Binder design against an Ekhidna porin family protein

The target is a porin family protein from Ekhidna sp.

Target sequence: MKNLLQILLFGIALSGFSQTIGIKGGLNLGKEKATASGITITSQTNTSFMVGLYSEYETSEDLFFSPELIFSIDGGKFEFFGASATDRFTYISAPLLMKYYATEKFSLHAGPQIGVLLKGESEVDGMKEDFKEFVKPLNLSFDFGAEVHLSALNFGFRYVLGLSNLNDAPDLDGKIRLNSVQIYLAFPLTF

Starting minibinder: DPIARILGVVPHRILLFGAKLLELWKEDDHYYAFLRSHKGDRTIYKLYKFNENHRLIDFWREEQ

Structure prediction before any mutation:
């Protein structure tokens, strides 16, 4: 809790030097990949949301450092013989992106991301179970995507490639990784 | 297939919690799956209850 507040206050302090600060929000289309005994199963998409703050600081011509603070629900949906299990991973994350404006209206971005697990919940037939203690608290990812910059707003696509094996349950070769596609709008704030 | 539905849910729970299936049985019109997992030096037991339509309706957790 204290470290999250300090990260938020650091973001606010950086806004005093920023060319742009804003909000973004949109869809988070998550997939969960599970590996056990050499067999890998990729879930169906769990459709959820992401929302957060972004900033841009010019480092050189057309190149910006863009730290973000993002709340998202990740996960996947597993279907087996008429049964469905939905795994939800709730994160607060800090993407640390470099953004390159290829034109005034089009940019590309990439960079590392670290997320802190706030909640882990799995649901079958309306029955919900907390699994947070069986998942590592930190999730390292690599992000890359593109944005179209329109006059009133920005439209973006992002792939979040999970690099961490999140499994913290005892298992000889069990692995859990999260990937997501984010489709979002971004709105610069006046201040 | 009723067994297949339970066998879909139980393996997912086994993977998620790093558990071992200890017993699977039917009593009256309900089905039960009993699982054990470890977290550090704690032992965690879970019991899952399915109705006659093979839907998960209840669970219990106990830690030792």
């Amino acid at each position: 809790m204290k470290n999250l507040l300090q990260i938020l206050l650091f973001g606010i302090a950086l806004s005093g030097f920023s060319q742009t600060i804003g909000i973004k929000g949109g869809l988070n289309l998550g997939k969960e990949k599970a590996t056990a005994s050499g067999i890998t199963i990729t879930s169906q998409t769990n459709t959820s949301f992401m929302v957060g703050l972004y900033s841009e600081y010019e480092t050189s011509e057309d190149l910006f450092f863009s730290p973000e603070l993002i709340f998202s629900i990740d996960g996947g949906k597993f279907e087996f013989f008429g049964a469905s299990a939905t795994d939800r991973f709730t994160y607060i994350s800090a993407p640390l992106l470099m953004k390159y404006y290829a034109t005034e209206k089009f940019s590309l971005h990439a960079g590392p991301q670290i997320g802190v697990l706030l909640k882990g919940e799995s649901e079958v037939d309306g029955m919900k179970e907390d699994f947070k203690e069986f998942v590592k608290p930190l999730n390292l990812s690599f992000d890359f995507g593109a944005e179209v910059h329109l006059s009133a707003l920005n439209f973006g696509f992002r792939y979040v490639l999970g690099l961490s094996n999140l499994n913290d349950a005892p298992d000889l070769d069990g692995k859990i990784r999260l990937n997501s596609v984010q489709i979002y709008l971004a709105f610069p704030l006046t201040f | 297939d009723p067994i297949a539905r339970i066998l879909g849910v139980v393996p997912h729970r086994i993977l998620l919690f790093g558990a071992k299936l200890l017993e699977l049985w039917k009593e009256d019109d309900h089905y039960y799956a009993f699982l054990r997992s470890h977290k550090g030096d704690r032992t965690i037991y879970k019991l899952y209850k399915f109705n006659e339509n093979h839907r998960l309706i209840d669970f219990w957790r106990e830690e030792q």

Every structure and every shift in binding described here is a computational prediction, not an experimental observation.

1. The predicted affinity of the Ala4Leu + Leu16Gln + Leu56Tyr variant, set against the starting design as our reference, comes out far behind. In the reference, the binder's helical Ala4 and Leu16 rest against target Phe81 and Phe131, respectively. Its loop residue Leu56 lies across target Val124, Asp125 and Met127, with a backbone hydrogen bond to Asp125. The variant cannot be placed reliably, so added bulk and lost hydrophobic contact are only suspects.

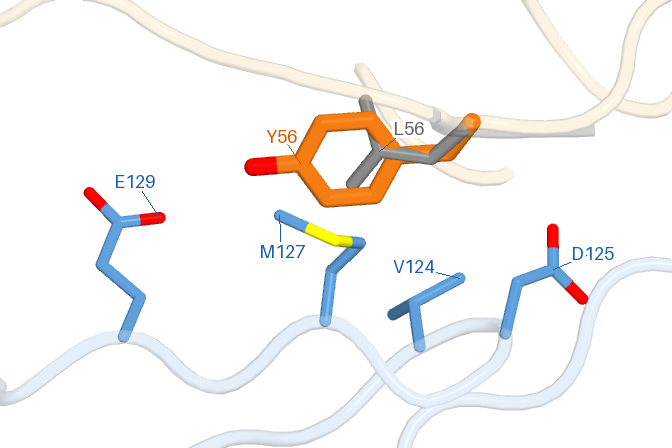
Leu56Tyr near target Val124, Asp125, Met127 and Glu129, with the old side chain gray, the new one orange and target residues blue. Each close-up shows one of several predicted models, with close polar atoms joined by dashes; some don't hold up in repeat predictions, and the text doesn't count them.

2. Following Lys39Gly, the complex shows impaired binding in the model. Lys39, on the binder's second strand, forms a salt bridge with target Asp168 and hydrogen bonds to the backbone of Glu133 and Asp168. Glycine merely grazes target Phe134. This acidic site probably needs the reach and charge of the lysine.

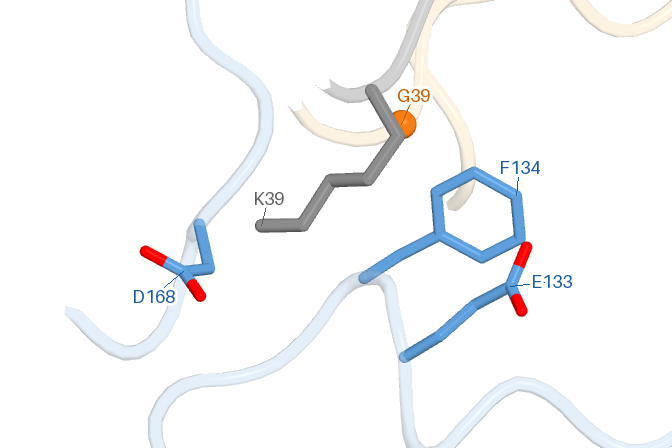
Lys39Gly with target Glu133, Phe134 and Asp168.

3. Leu56Ala + Ile57Pro is predicted to be strongly affinity-reducing. Alanine would cover less of target Val124 and Met127 than leucine does. Ile57, on the binder's fourth strand, only brushes Met127, but a proline there could distort the neighbouring backbone that bonds to target Asp125. Without a dependable bound model, both explanations remain conjecture.

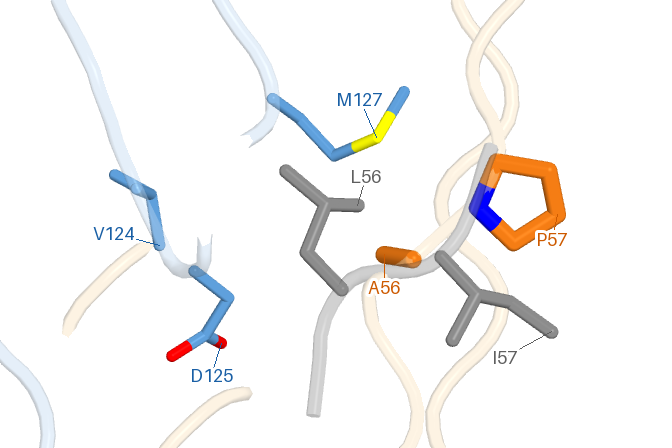
Leu56Ala + Ile57Pro laid onto the earlier design's pose, with target Val124, Asp125 and Met127.

4. With Ala4Lys + Phe17Leu, affinity for the target is expected to decrease. Binder position 4 meets target Phe81 as either alanine or lysine. Phe17, in the binder's helix, spans target Glu129, Phe131 and Phe134, whereas leucine keeps the aromatic partners but loses Glu129. Reduced coverage may be the cost, though the lysine could contribute too.

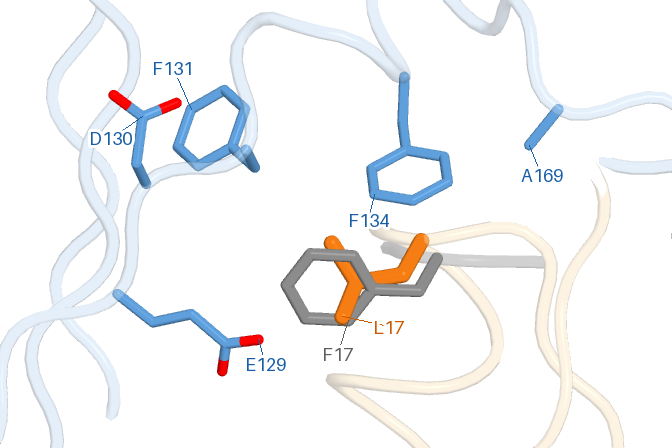
Phe17Leu with target Glu129, Asp130, Phe131, Phe134 and Ala169.

5. The Leu7Gln + Ile14Ser variant comes out ahead of the reference in predicted affinity. Neither original helix residue touches the target consistently. Gln7 does not either, and Ser14 just skims target Leu172. Elsewhere, binder Arg13 settles against target Ser122, while binder Arg5 loses its hydrogen bond to the backbone of target Gly82. These contacts do not really explain the gain. Both changes are carried into the new reference.

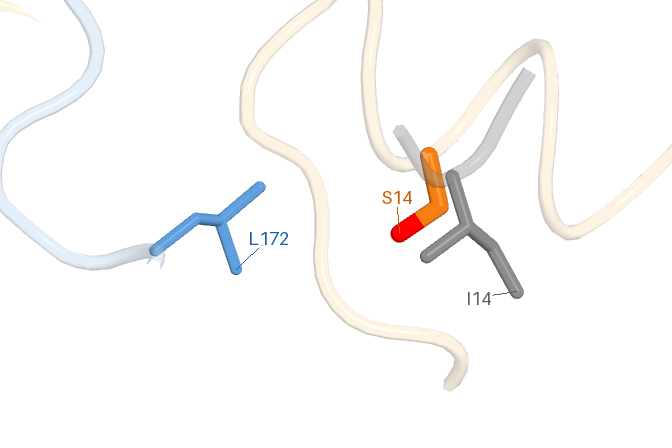
Ile14Ser with target Leu172.

6. After Leu15Ile + Phe17Met, the modelled complex binds less well. Binder position 15 shifts from target Ala34 to Ile176. Met17 retains target Glu129, Phe131 and Phe134 but lacks the contact with Asp130 that Phe17 makes in this reference. Binder Ser37 gains target Phe134, while binder Val9 leaves target Val124 and Arg13 loosens its hold on target Ser122. The helix seems to reseat, with no clear single cause for the loss.

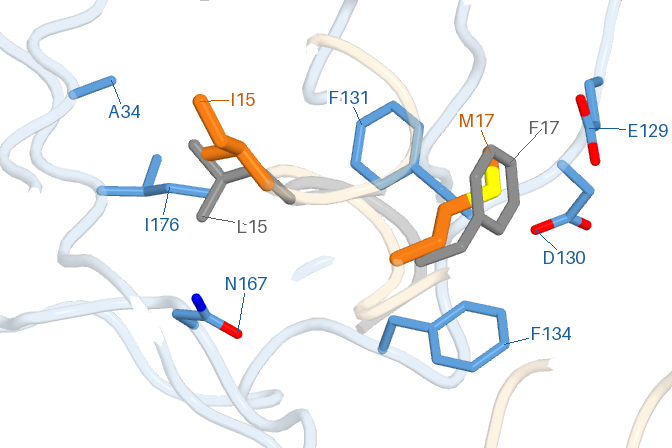
Leu15Ile + Phe17Met among target Ala34, Glu129, Asp130, Phe131, Phe134 and Ile176.

7. The model marks His12Ile + Leu16Asn as heavily affinity-reducing. His12, in the binder's helix, lies against target Phe78 and Ala85 and hydrogen-bonds to Asp87, so its polar ring suits a mixed surface. Isoleucine cannot supply that bond, and asparagine at 16 is a less natural partner than leucine for target Phe131. No trustworthy arrangement emerges to show which matters more.

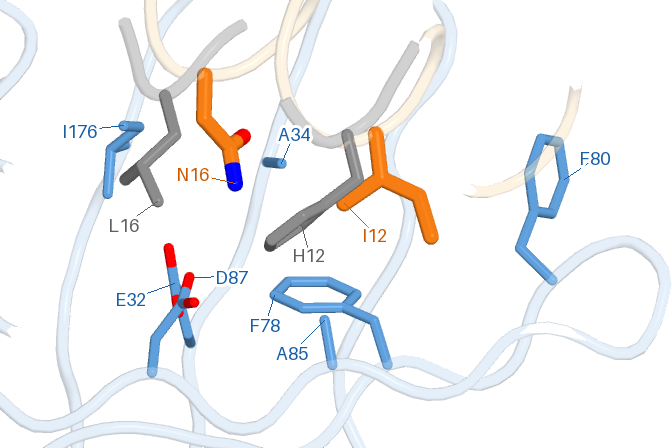
His12Ile + Leu16Asn near target Glu32, Ala34, Phe78, Phe80, Ala85 and Asp87.

8. Given Arg5Lys + Lys39Phe + Arg55Lys, predicted affinity falls sharply. The binder's helical Arg5 and loop residue Arg55 both form salt bridges with target Asp125. Neither lysine does so: Lys5 only brushes target Phe81, and Lys55 simply rests beside Asp125. Phe39 finds target Phe134 and Ala169 but gives up the bonds to Glu133 and Asp168. The new hydrophobic contact apparently cannot repay the combined polar losses.

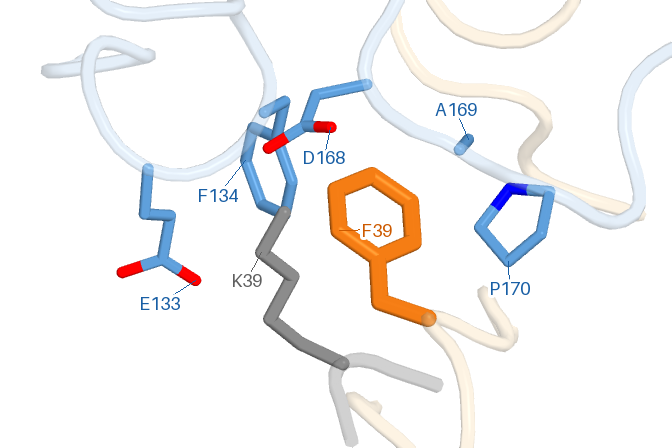
Lys39Phe with target Glu133, Phe134, Asp168, Ala169 and Pro170.

9. Set against the reference, Arg42Lys + Arg61Lys comes out behind in computed affinity. These arginines, on the binder's third and fourth strands, both form salt bridges with target Glu133. Lys42 makes no lasting contact and Lys61 hardly reaches the glutamate. Since charge is conserved, the length and broad hydrogen-bonding head of arginine are probably what count.

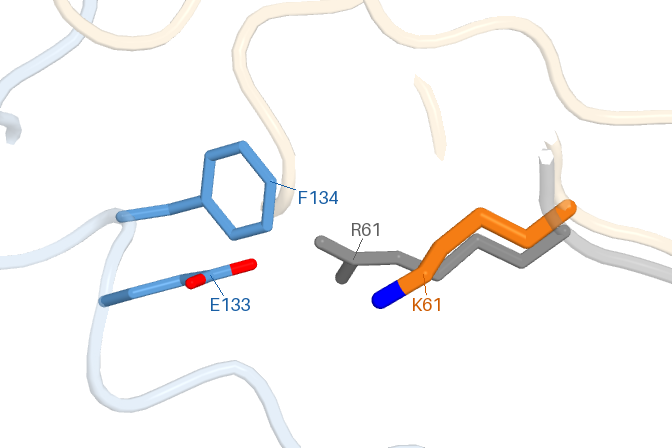
Arg61Lys with target Glu133 and Phe134.

10. Following Leu15Ile + Phe17Met + His38Arg, the complex shows improved predicted binding. Ile15 trades target Ala34 for Ile176 and adds a backbone hydrogen bond to Asn167, while Met17 covers target Glu129, Phe131 and Phe134. On the binder's second strand, His38 hydrogen-bonds to target Asp171, and Arg38 instead lies against it. Candidate 6 differs only in lacking His38Arg, so the arginine tips the balance in this background, plausibly by bringing positive charge to an acidic loop. All three changes enter the reference.

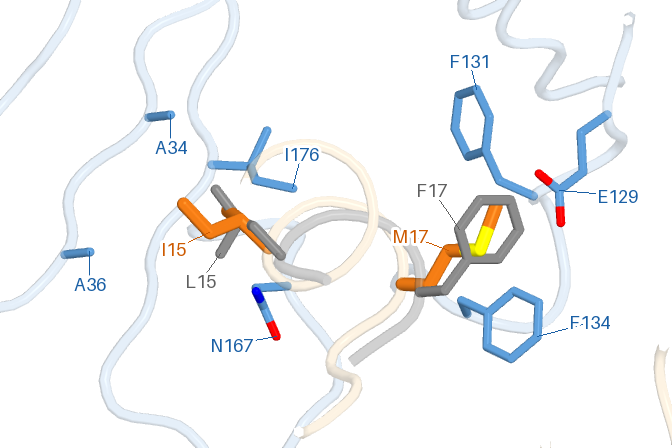
Leu15Ile + Phe17Met among target Ala34, Ala36, Glu129, Phe131, Phe134, Asn167 and Ile176.

11. Ile15Phe + Met17Gln + Phe59Trp is computed to be strongly affinity-reducing. Phe15 spreads over target Ala34, Ala36, Gly174 and Ile176 but loses the bond to Asn167. Gln17 hydrogen-bonds to target Glu129 and keeps Phe134, yet leaves Phe131. On the binder's fourth strand, Trp59 bonds to the backbone of target Lys128 but loses the Met127 contact that Phe59 had. The added bonds may be poor compensation for the hydrophobic fit surrendered.

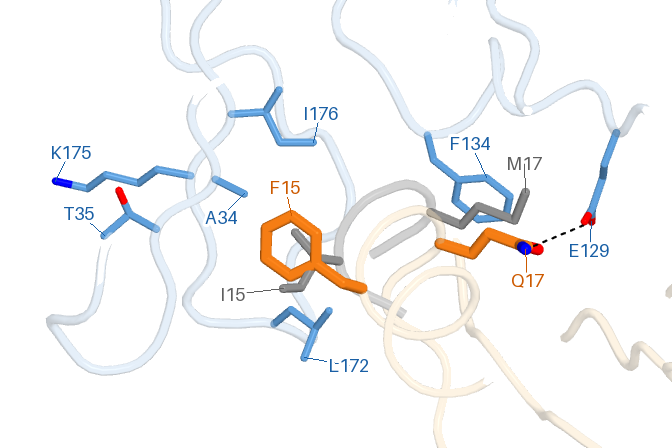
Ile15Phe + Met17Gln among target Ala34, Glu129, Phe134, Leu172 and Ile176.

12. With His12Thr + Arg13Asn, affinity is expected to drop steeply. Thr12 still meets target Phe78 and Ala85 but loses Phe80 and the hydrogen bond to Asp87. Arg13, next along the binder's helix, hydrogen-bonds to the side chain and backbone of target Ser122 and forms a salt bridge with Glu129; asparagine only grazes the glutamate. Both replacements look too short to maintain this polar network.

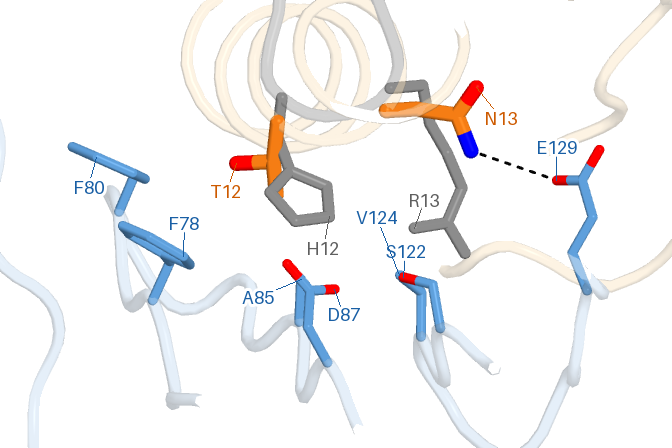
His12Thr + Arg13Asn with target Phe78, Phe80, Ala85, Asp87, Ser122 and Glu129.

13. The predicted affinity of Arg13Phe + Met17Ile + Asp58Glu lands far behind the reference. Phe13 forfeits the bonds to target Ser122 and Glu129 and merely skims Glu32. Ile17 keeps target Phe134 and gains Ala169, but leaves Glu129 and Phe131. Binder position 58 stays marginal to target Met127 with either acid, which makes the two helix changes the likelier causes.

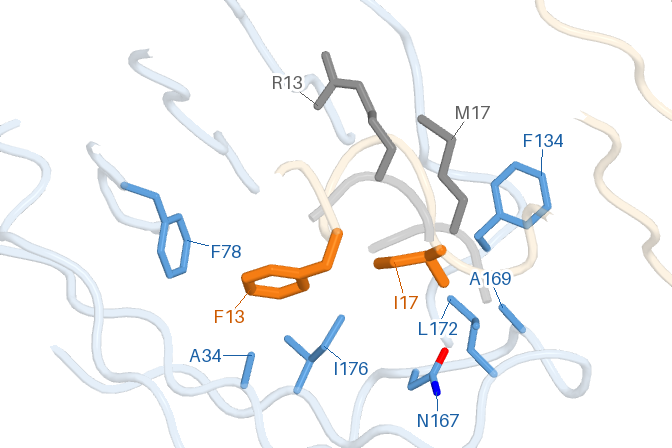
Arg13Phe + Met17Ile near target Ala34, Phe78, Phe134, Asn167 and Ala169.

14. After His12Asn + Lys46Ala + Leu56Phe, modelled binding is severely impaired. Asparagine is polar but lacks the ring that His12 sets against target Phe78, Phe80 and Ala85. Alanine cannot replace the salt bridge from Lys46, on the binder's third strand, to target Glu129. Phenylalanine may fit target Val124 and Met127 less well than leucine. The variant has no credible docked position, so these remain untested inferences.

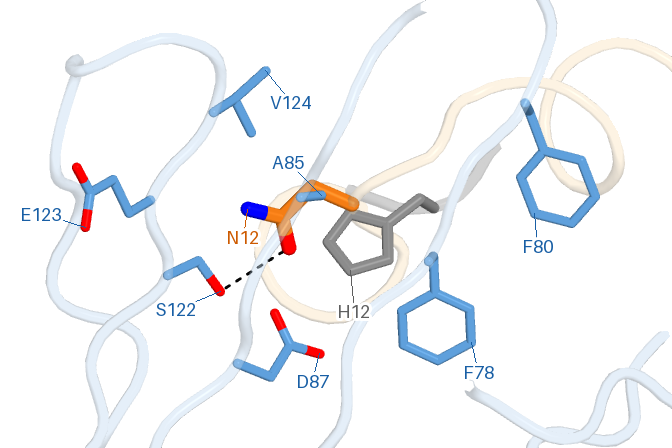
His12Asn near target Phe78, Phe80, Ala85, Asp87 and Ser122.

15. The prediction for Gly8Ala + Met17Glu + Arg55Leu is a large loss of affinity. Gly8, in the binder's helix, just touches target Phe80 and may leave little room for a side chain. Glu17 would bring negative charge next to target Glu129 and the rings of Phe131 and Phe134, while Leu55 cannot form the salt bridge to target Asp125. The binding mode is too uncertain to separate these effects.

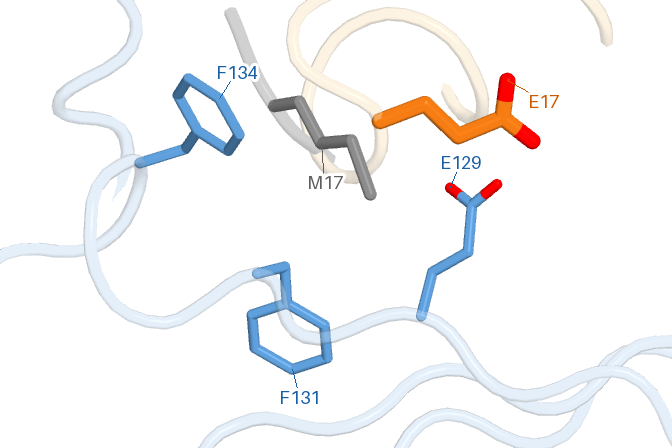
Met17Glu with target Glu129, Phe131 and Phe134.

16. With Arg13Ile, predicted affinity for the target decreases greatly. The hydrogen bonds to target Ser122 and the salt bridge to Glu129 vanish, and isoleucine finds no stable partner. This change stands alone, so it shows directly how much the model depends on binder Arg13. Together with the asparagine and phenylalanine variants, it suggests a need for both reach and positive charge.

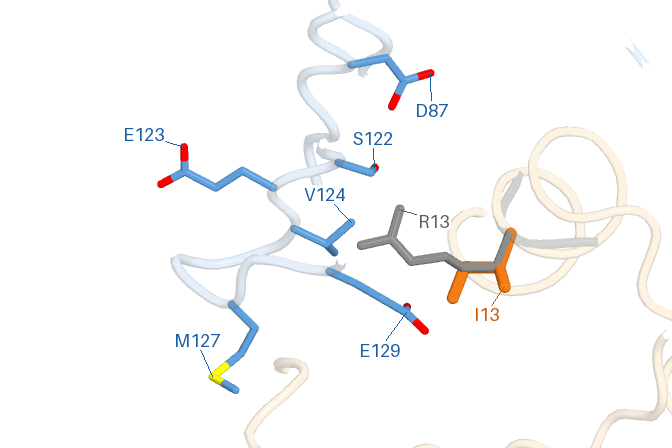
Arg13Ile near target Asp87, Ser122, Val124, Met127 and Glu129.

17. His54Gly comes out ahead of the reference in computed affinity. His54, in a binder loop, has no persistent target contact, and glycine only brushes target Asp125. Farther away, binder Arg36 gains a salt bridge to target Asp171. Glycine may ease the turn that presents binder Arg55 and Leu56, though the local contacts do not establish this. The change joins the reference.

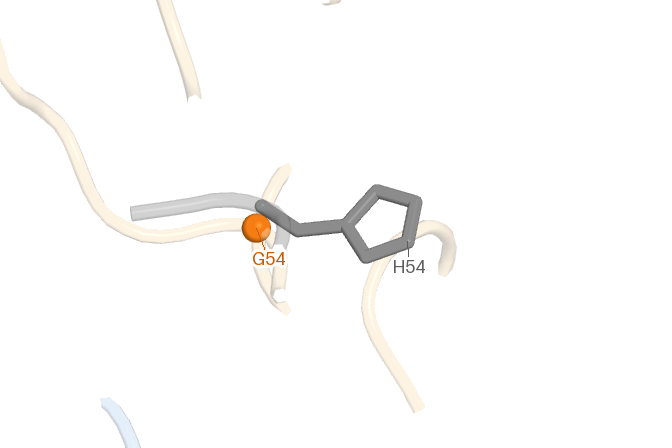
His54Gly, with no target residue close enough to be drawn.

18. Following Gly8Leu + Tyr48Trp, the complex is predicted to bind far more weakly. Leu8 presses against target Phe80 and Phe81, where glycine made only a glancing contact. On the binder's third strand, Tyr48 lies against target Glu129 and hydrogen-bonds to it, whereas tryptophan scarcely meets it. Binder Arg5 and Arg13 also lose hydrogen bonds to target Gly82 and Ser122, respectively, and binder His12 leaves target Ala85. Leucine may be wedging the helix away, though the lost tyrosine bond could matter as much.

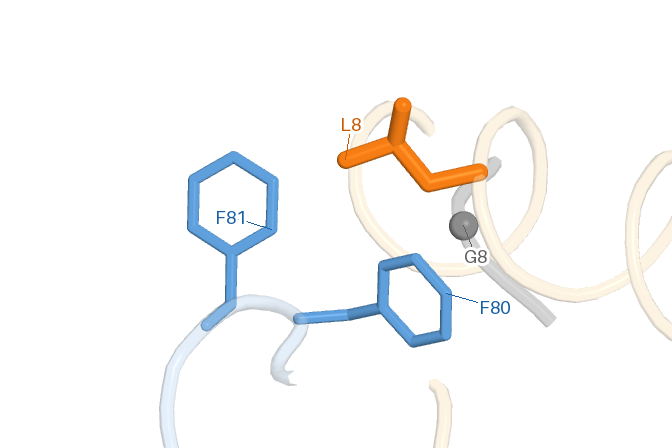
Gly8Leu with target Phe80 and Phe81.

The best design is candidate 17, which carries Leu7Gln + Ile14Ser + Leu15Ile + Phe17Met + His38Arg + His54Gly. Its interface is modelled with confidence, and it is predicted to bind far better than the starting design.

Final minibinder: DPIARIQGVVPHRSILMGAKLLELWKEDDHYYAFLRSRKGDRTIYKLYKFNENGRLIDFWREEQ

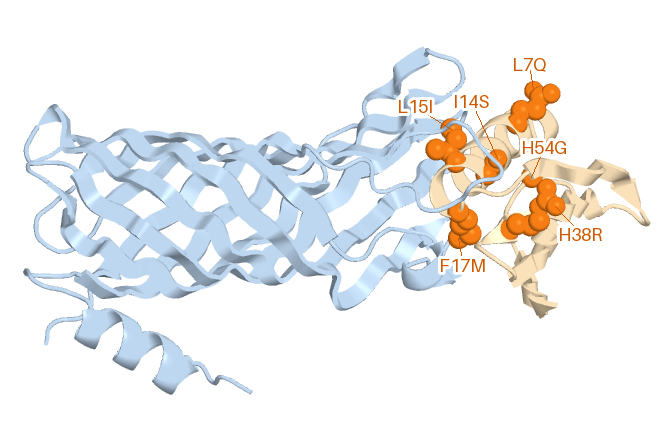
The whole final complex, with the target pale blue, the binder pale orange and side chains that differ from the start shown as orange spheres.

The predictions favor a binder that meets this target's acidic residues with long, basic side chains. The clearest cases are binder Arg13 at target Ser122 and Glu129, Lys39 at target Glu133 and Asp168, and Arg38 at target Asp171, which it ultimately salt-bridges alongside binder Arg36. Binder Arg5 and Arg55 engage target Asp125, Arg42 and Arg61 engage target Glu133, and Lys46 and Tyr48 hold target Glu129. Lysine appears a poor substitute in those arginine pairs.

Between these charges, the predictions favor a close hydrophobic fit, although the evidence comes from combined changes. Binder His12 provides a polar ring for target Phe78, Phe80 and Asp87. Binder Ile15 meets target Ile176, Leu16 and Met17 cover target Phe131, and Met17 also reaches Phe134. Binder Leu56 and Phe59 lie along the target strand bearing Met127. At the margins, the favored binder has polar residues at 7 and 14 and glycine at 54.

The things to avoid are removing or shortening the basic side chains, replacing His12, putting polar residues at 16 or 17, resizing Leu56 and adding bulk at Gly8. In these models, new contacts seldom make up for disturbing the existing salt bridges and hydrogen bonds.